Target, beta-glucosidase from Brevibacterium aurantiacum: MQVDGDEVHLPIDRYSTMGDALANPKSGPVLREQLESQSGAADELSGILPDGVPMETLLNSLPLGQMSMIAGDAFTPGMLDDTIELANSDQE

Starting antibody Fv, with heavy (HC) and light (LC) chains each numbered sequentially: VH: EVQLVESGGGLVQPGGSLRLSCAASGYSISNKYTHWVRQAPGKGLEWVARVDAKNGRASYNQKFKGRFTLSVDNSKNTAYLQMNSLRAEDTAVYYCARLGLRWWGQGTLVTVSS VL: DIQMTQSPSSLSASVGDRVTITCRSSQSVFHIGDYYLLHWYQQKPGKAPKLLIYTASYLQSGVPSRFSGSGSGTDFTLTISSLQPEDFATYFCSQTYAGRFTFGQGTKVEIK

A model of the two together, with the target as the first chain:
Amino acid sequence: MQVDGDEVHLPIDRYSTMGDALANPKSGPVLREQLESQSGAADELSGILPDGVPMETLLNSLPLGQMSMIAGDAFTPGMLDDTIELANSDQE
Amino acid sequence: EVQLVESGGGLVQPGGSLRLSCAASGYSISNKYTHWVRQAPGKGLEWVARVDAKNGRASYNQKFKGRFTLSVDNSKNTAYLQMNSLRAEDTAVYYCARLGLRWWGQGTLVTVSS
Amino acid sequence: DIQMTQSPSSLSASVGDRVTITCRSSQSVFHIGDYYLLHWYQQKPGKAPKLLIYTASYLQSGVPSRFSGSGSGTDFTLTISSLQPEDFATYFCSQTYAGRFTFGQGTKVEIK
């Protein structure tokens, strides 16, 4: 599926990483805003994992469909669906 | 020095209510999770709930079904666990914890007895 | 509905013994890469639990090197290579799943 103009983006699904969704020009800005409102999950993860593991590396390793395994209900099934729908939209 | 100090435990009758406090020092609870974990006498550990101090949003072990409510007061650097409709089986030491249960307070005893 | 079962429930051992405690999860423990979200705690009577091992095999700061953890999937092990008198305690495994925490029933270690 092609987006109008100069942009061509691969589809996002539940197996795409959080990094892929953040890099997508449609879903990325919305997802960043949502994550800023729910910053406790990142702090929590820093307490669970060994020191020195970069958050970027973790986000690029974790499928969207598994984000709730870290964030719990801070990353709802609705947020997952909205992110995927937005990333794959051909809306202008 | 980083510390978590629970308070507010005591003896309460079944059906009663009690509010526990988790006062943090040496760090700010803002934008972080605070957890509650309990331990009945002679029993194991049971995760109760956590609250995100940024937005006040909490997640609960469904076992407690609306009887327990978490809140925060960022200006006091304190998280709260409101317990209502208490039952004998809620008798336990209640701990607060942070950073994925890496660090724990010393606990406060709640005894529910008729 | 995660169940975590520790074995044994209790044990008696002498100072200097190698002690092994196992933790079995009813389903595979969630992991990010090689980081399994399984943790071990020590609890002495009247005290709060103390984290020993996190993410299956990582030693918490200040914990003696005689403690170690290993495992993957559903089966995990805490080992005390040479038991000391101060290791008399109850040990709990725990896992993080969907932002929640589940604990094993505990293993009481007694000194002979």
């Amino acid at each position: 599926m092609q987006v109008d103009g100069d942009e061509v983006h691969l589809p996002i699904d539940r197996y795409s990483t959080m990094g892929d969704a953040l890099a997508n020009p449609k879903s990325g800005p919305v997802l960043r805003e949502q994550l800023e409102s729910q910053s406790g999950a990142a702090d929590e993860l820093s307490g669970i994992l060994p020191d020195g593991v970069p958050m970027e590396t973790l986000l690029n390793s974790l499928p969207l469909g598994q984000m709730s395994m870290i964030a719990g209900d801070a990353f709802t099934p609705g947020m997952l669906d909205d992110t995927i729908e937005l990333a794959n939209s051909d809306q202008e | 020095e980083v510390q978590l100090v629970e308070s507010g435990g005591g003896l309460v009758q079944p059906g009663g209510s009690l509010r526990l406090s988790c006062a943090a020092s040496g760090y700010s609870i803002s934008n972080k999770y605070t957890h509650w974990v309990r331990q009945a006498p002679g029993k194991g550990l049971e995760w109760v709930a956590r609250v995100d101090a940024k937005n006040g949003r909490a997640s609960y072990n469904q076992k407690f079904k609306g009887r327990f409510t978490l809140s925060v007061d960022n200006s006091k650097n304190t998280a709260y666990l409101q317990m209502n409709s208490l039952r004998a089986e809620d008798t336990a030491v209640y701990y607060c914890a942070r950073l994925g249960l890496r660090w724990w307070g010393q606990g406060t005893l709640v005894t529910v007895s008729s | 509905d995660i169940q975590m079962t520790q074995s044994p429930s209790s044990l008696s051992a002498s100072v200097g013994d190698r002690v092994t405690i196992t933790c079995r999860s009813s389903q595979s423990v969630f992991h990010i890469g090689d980081y399994y979200l399984l943790h071990w705690y020590q609890q002495k009577p009247g005290k709060a639990p103390k984290l020993l091992i996190y993410t299956a095999s990582y030693l918490q700061s200040g914990v003696p090197s005689r403690f170690s953890g290993s495992g993957s999937g559903t089966d995990f092990t805490l080992t005390i290579s040479s038991l000391q008198p101060e290791d008399f305690a109850t040990y709990f495994c725990s896992q993080t799943y969907a932002g929640r925490f589940t604990f094993g029933q505990g293993t009481k270690v007694e000194i002979k």

All structures and outcomes here are computed predictions, without experimental confirmation.

## Trial 1

If HC K32S were the only difference from the starting design, would predicted binding remain the same?

Result: Yes, about the same, so the substitution is dropped. In CDR-H1, serine rests against target Asp43 as lysine does, suggesting that the positive charge is dispensable.

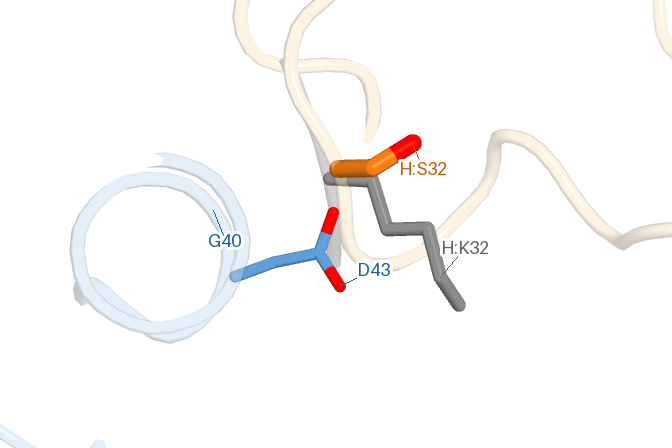
HC K32S, with the old side chain gray, the new one orange, and target Gly40 and Asp43 blue. The close-ups each come from a single predicted structure, whose polar contacts are dashed; the text follows the consensus of the predictions, so the two can differ.

## Trial 2

Is HC R102K predicted to be affinity-enhancing, affinity-reducing or neutral?

Result: Neutral, and arginine stays. This CDR-H3 arginine hydrogen-bonds to the backbone of target Gly47, whereas lysine only lies against that residue. The bond appears to matter little in this design.

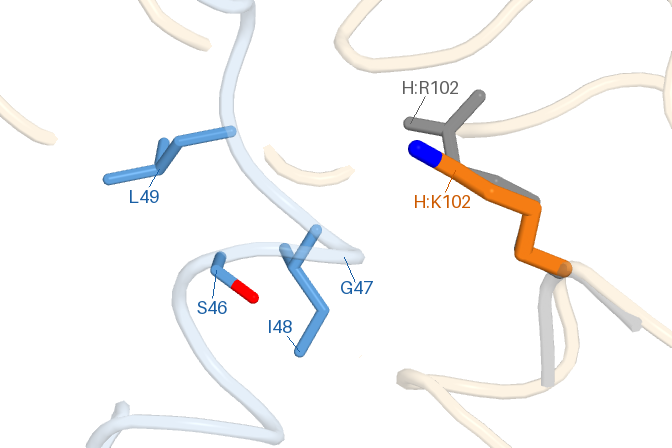
HC R102K beside target Ser46, Gly47, Ile48 and Leu49.

## Trial 3

Is the LC L37N variant modelled as a stronger binder than the starting design?

Result: No, it is predicted to be far weaker and is discarded. Both CDR-L1 side chains meet target Ile48, but a polar amide probably suits that hydrophobic partner poorly. LC Tyr54 also loses target Leu49, and LC Gly99 loses its backbone hydrogen bond with target Met69.

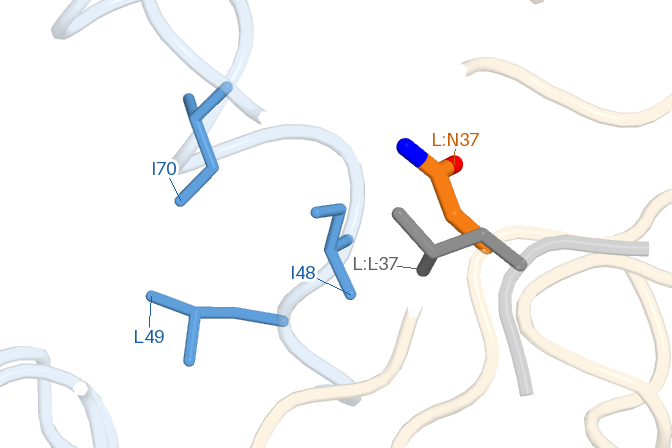
LC L37N near target Ile48, Leu49 and Ile70.

## Trial 4

Might HC R102Q with LC Y35T, Y54F and F101V be expected to bind more poorly?

Result: Yes, far poorer binding is expected, and none is kept. Beforehand, HC Arg102 bonds to target Gly47, both LC tyrosines cover target Leu49 and Pro50, and LC Phe101 grazes target Glu44. The variant cannot be placed reliably on the target, so its contacts offer no explanation.

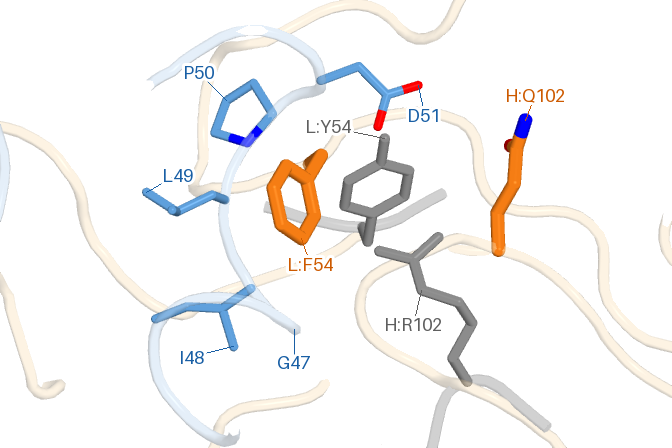
LC Y54F and HC R102Q along target Gly47 through Asp51.

## Trial 5

If HC D52Y were the only change, would predicted binding remain the same?

Result: No, it is predicted to increase, making this the best design so far. The CDR-H2 aspartate hardly reaches target Gln38 and Gly40, while tyrosine lies along both and Ser39. The broad ring plausibly covers this stretch better, and removing a negative charge may suit the acidic target. HC Tyr33 gains hydrogen bonds to target Asp43 and Asp73, although HC His35 loses target Glu44.

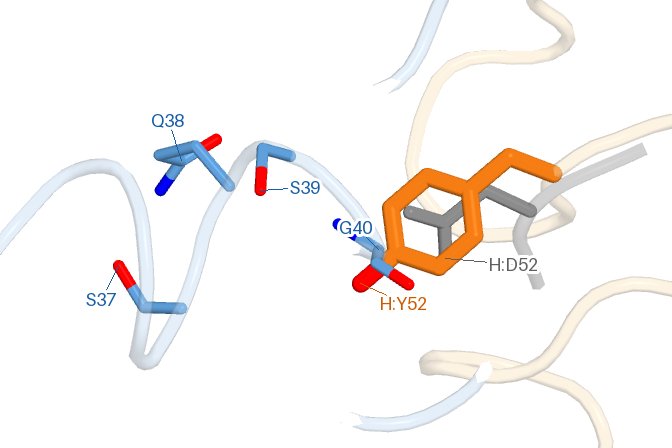
HC D52Y beside target Ser37 through Gly40.

## Trial 6

With HC Tyr52 in place, is HC R102K predicted to be affinity-enhancing, affinity-reducing or neutral?

Result: Affinity-reducing in the model, so arginine stays. Arginine now hydrogen-bonds to the backbone of target Ser46 and Leu49 and forms a salt bridge with Asp51. Lysine merely touches target Gly47. Having this richer network to lose may explain why a previously neutral substitution now hurts.

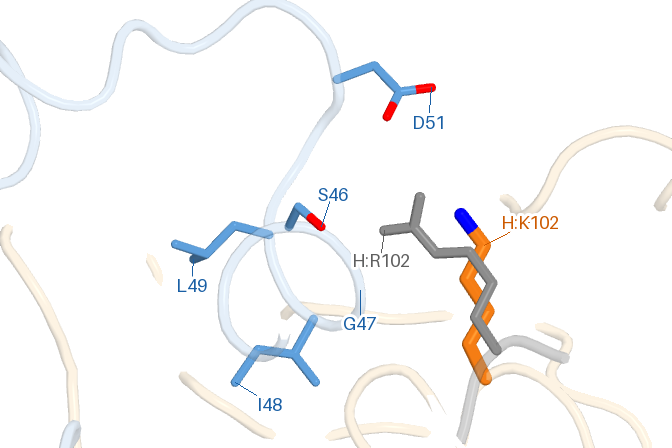
HC R102K near target Ser46, Gly47, Leu49 and Asp51.

## Trial 7

Do HC S28T, K32S and A58S with LC Y35F give a stronger predicted binder than the best design so far?

Result: No, an equivalent one, which is set aside. HC position 28 stays off the interface, HC position 58 still skims target Asp73, and HC Ser32 loosens contact with target Asp43. LC Phe35 loses target Leu49 but keeps Pro50, Val53 and Leu58, suggesting that the ring does not need its hydroxyl.

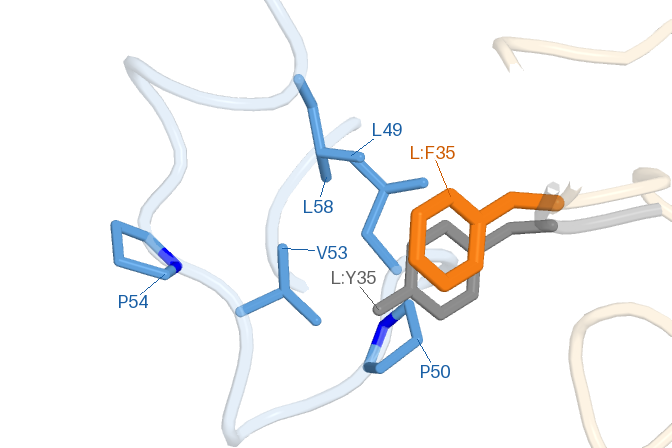
LC Y35F among target Leu49, Pro50, Val53 and Leu58.

## Trial 8

Might HC Y33G and Y52R with LC F30Y and Y97K be expected to bind more poorly?

Result: Yes, much poorer binding is expected, and the set is discarded. The original HC rings cover target Gln38 through Gly40, Asp73 and Ala74, while the LC rings meet target Gln66, Met69 and Ile70. Losing aromatic surface may be responsible, but the variant has no dependable modelled position and no substitution can be singled out.

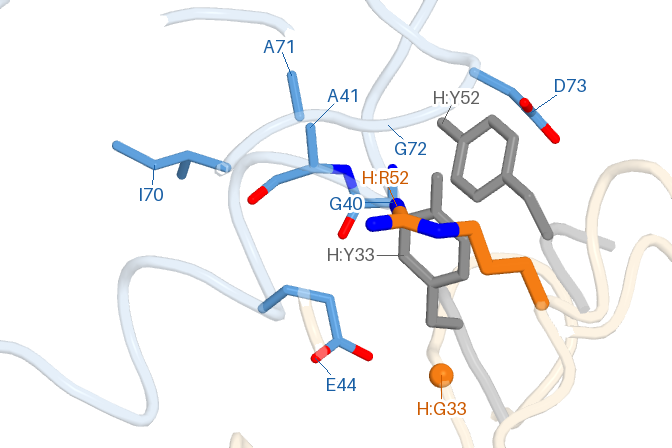
HC Y52R and Y33G near target Gly40, Glu44 and Asp73.

## Trial 9

If LC I32Y were the only difference from the best design so far, would predicted binding remain the same?

Result: No, it is predicted to decrease, so isoleucine stays. This CDR-L1 residue nestles among target Leu49, Leu58 and Ile70. Tyrosine keeps target Leu58, reaches Leu62 and hydrogen-bonds to Ser61, but leaves Leu49 and Ile70. A compact aliphatic side chain probably fits this hydrophobic patch better.

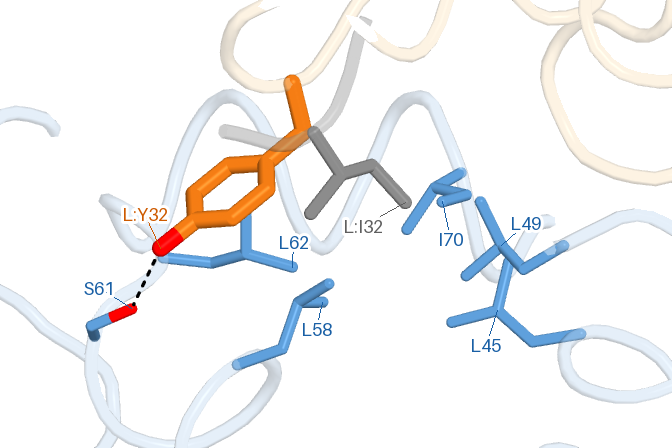
LC I32Y among target Leu49, Leu58, Ser61, Leu62 and Ile70.

## Trial 10

Is HC R57Y predicted to be affinity-enhancing, affinity-reducing or neutral?

Result: Neutral, and it is not kept. The CDR-H2 arginine bonds to the backbone of target Ser39 and Asp73 and pairs with the latter's charge, whereas tyrosine makes no lasting contact. New hydrogen bonds from HC His35 to target Glu44 and HC Ser59 to target Asp73 may compensate.

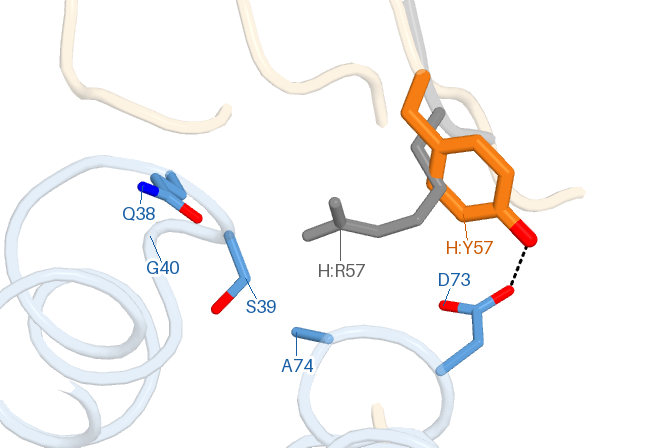
HC R57Y near target Ser39, Asp73 and Ala74.

## Trial 11

Is the HC G100A variant modelled as a stronger binder than the best design so far?

Result: Yes, it is predicted to be stronger and is carried forward. In CDR-H3, glycine scarcely reaches target Gly47, while alanine settles against it, its methyl perhaps filling a gap. Polar contacts shift too: HC His35 bonds to target Glu44, and HC Ser59 bonds to target Asp73 as HC Arg57 loses its salt bridge there.

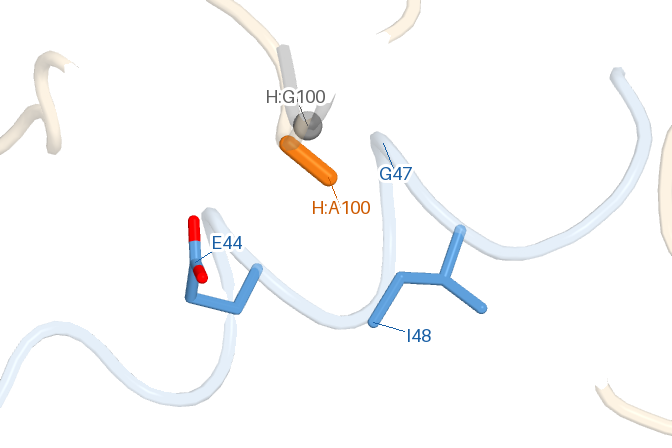
HC G100A beside target Glu44, Gly47 and Ile48.

## Trial 12

Might HC Y33G and Y52F with LC Y54T and F101L be expected to bind more poorly?

Result: No, similar binding is expected, and none is adopted. HC Gly33 retains the backbone hydrogen bond to target Asp43, and HC Phe52 still covers target Ser37 through Gly40. LC Thr54 only brushes the target around Pro50, and LC Leu101 gives up a marginal contact with target Ile48. HC Y33G is thus tolerated in this combination, which keeps a ring at HC position 52.

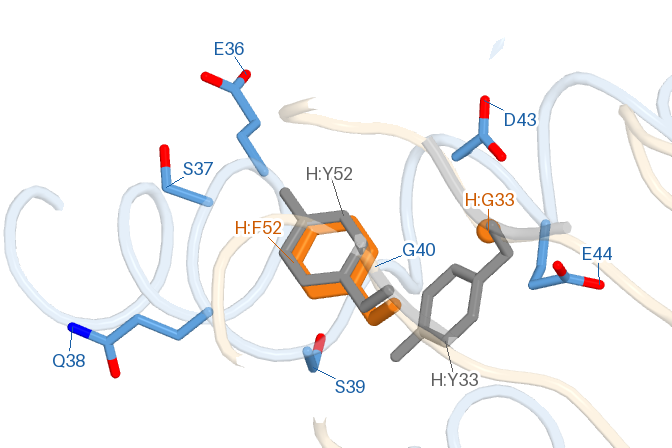
HC Y52F and Y33G near target Ser37 through Gly40, Asp43 and Glu44.

## Trial 13

If LC Y54E were the only change, would predicted binding remain the same?

Result: Yes, roughly, and tyrosine stays. This framework residue lies over target Leu49 and Pro50 and bonds to the backbone of Asp51, while glutamate keeps only Pro50. New contacts from LC Phe30 to target Leu62 and LC His39 to target Ile48 may offset the loss.

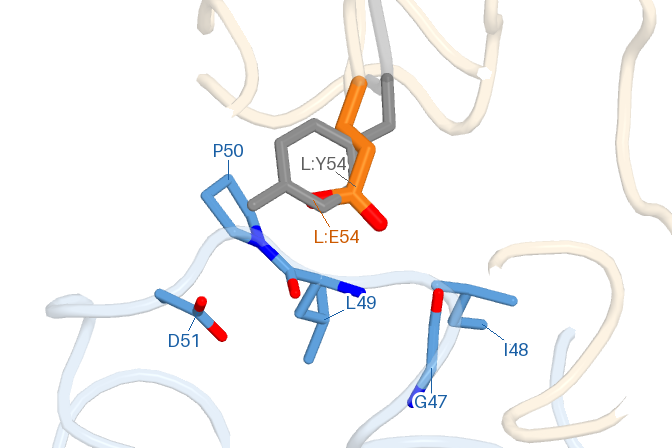
LC Y54E along target Gly47 through Asp51.

## Trial 14

Is LC A98S predicted to be affinity-enhancing, affinity-reducing or neutral?

Result: Neutral, leaving the best design so far unchanged. Either CDR-L3 residue forms a backbone-to-backbone hydrogen bond with target Met69, which probably explains why the small side-chain change matters little.

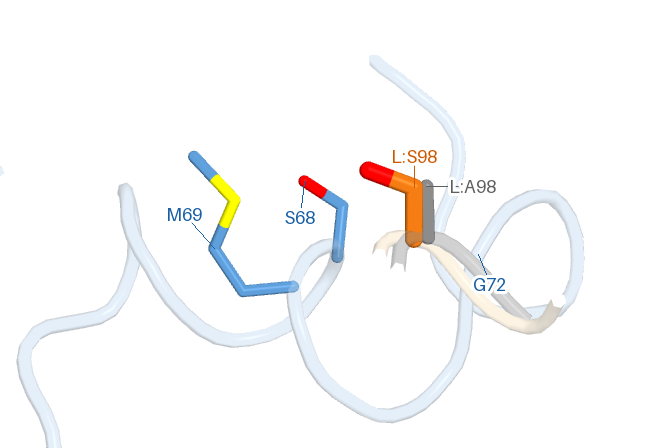
LC A98S beside target Ser68, Met69 and Gly72.

## Trial 15

Is the LC F30A variant modelled as a stronger binder than the best design so far?

Result: No, it is predicted to be equivalent and is dropped. The CDR-L1 phenylalanine touches target Gln66, Met69 and Ile70, while alanine reaches only Met69. The ring seems dispensable, perhaps because LC Ile32 picks up target Leu49.

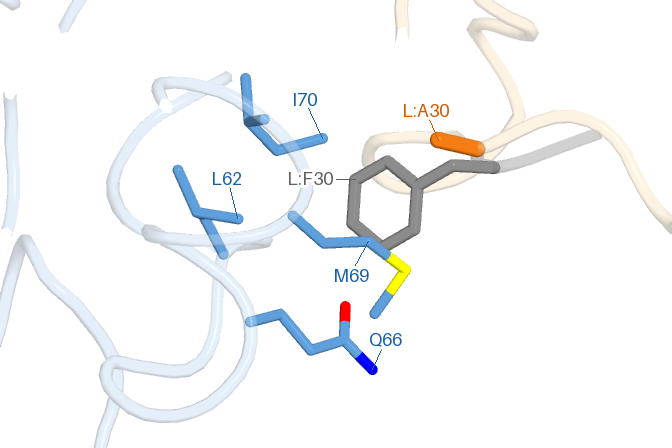
LC F30A near target Leu62, Gln66, Met69 and Ile70.

## Trial 16

Might HC Y33K with LC Y35V, Y54V and G99Q be expected to bind more poorly?

Result: Yes, poorer binding is expected, and none is kept. HC Lys33 loses the backbone bond to target Asp43, and neither LC valine reaches target Pro50 as the tyrosines do. LC Gln99 bonds to the backbone of target Ser39, Ile70 and Ala71, but HC Arg50 loses its bonds to target Glu44 and Ala71. Any of these losses could contribute.

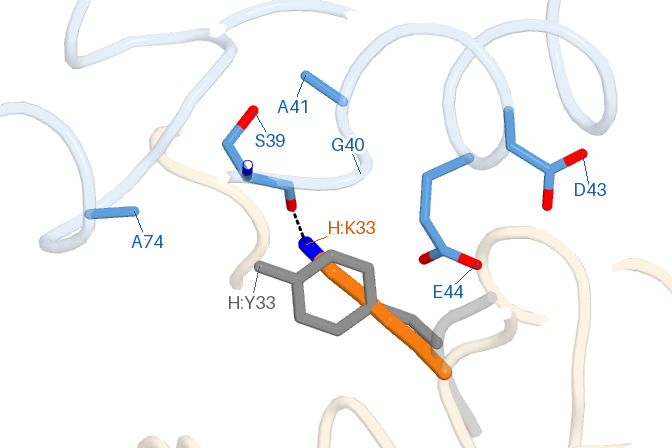
HC Y33K near target Ser39, Gly40, Asp43 and Glu44.

## Trial 17

If HC K54L and A100Y with LC I32V and A98S were the only differences, would predicted binding remain the same?

Result: No, it is predicted to increase, and all are kept. Where HC Ala100 meets only target Gly47, tyrosine also reaches target Glu44, Ile48 and Ile70, hydrogen-bonding to the Ile70 backbone. HC Leu54 gives up lysine's hydrogen bond to target Ser37, LC Val32 trades target Ile70 for Ser61, and LC Ser98 keeps the backbone bond with target Met69. The tyrosine is a plausible contributor, but no variant isolates it.

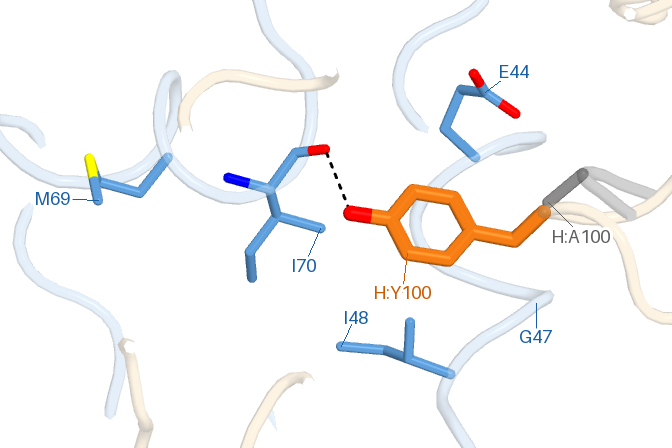
HC A100Y among target Glu44, Gly47, Ile48 and Ile70.

## What the predictions favor

The best design overall carries HC D52Y, K54L and G100Y with LC I32V and A98S, and is predicted to bind far better than the start.

Final sequence: VH: EVQLVESGGGLVQPGGSLRLSCAASGYSISNKYTHWVRQAPGKGLEWVARVYALNGRASYNQKFKGRFTLSVDNSKNTAYLQMNSLRAEDTAVYYCARLYLRWWGQGTLVTVSS VL: DIQMTQSPSSLSASVGDRVTITCRSSQSVFHVGDYYLLHWYQQKPGKAPKLLIYTASYLQSGVPSRFSGSGSGTDFTLTISSLQPEDFATYFCSQTYSGRFTFGQGTKVEIK

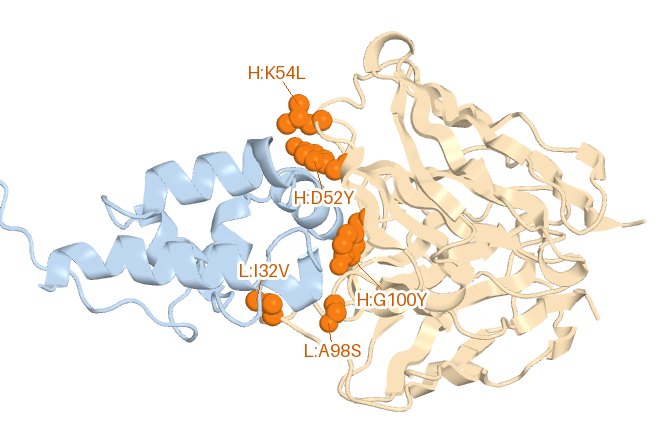
The final complex, with the target pale blue, the binder pale orange and side chains that differ from the start as orange spheres.

The predictions favor an aromatic ring at HC position 52, lying along target Ser37 through Gly40. At HC position 100, facing target Gly47, they favor more than glycine: alanine helps alone, and tyrosine features in the best combination. Aliphatic residues suit the hydrophobic patch around target Ile48, Leu58 and Ile70, with leucine at LC position 37 and isoleucine or valine at LC position 32. HC Arg102 complements target Asp51 and the nearby backbone. In the final model, HC Arg50, never varied, pairs with target Glu44 and Asp73, while the CDR-L3 backbone holds target Met69.

The predictions disfavor polar asparagine at LC position 37, bulky tyrosine at LC position 32, and lysine at HC position 102 once HC Tyr52 is present. LC Phe30 and LC Tyr54 each tolerate a replacement alone, but changing several interface aromatics together is usually predicted to weaken binding.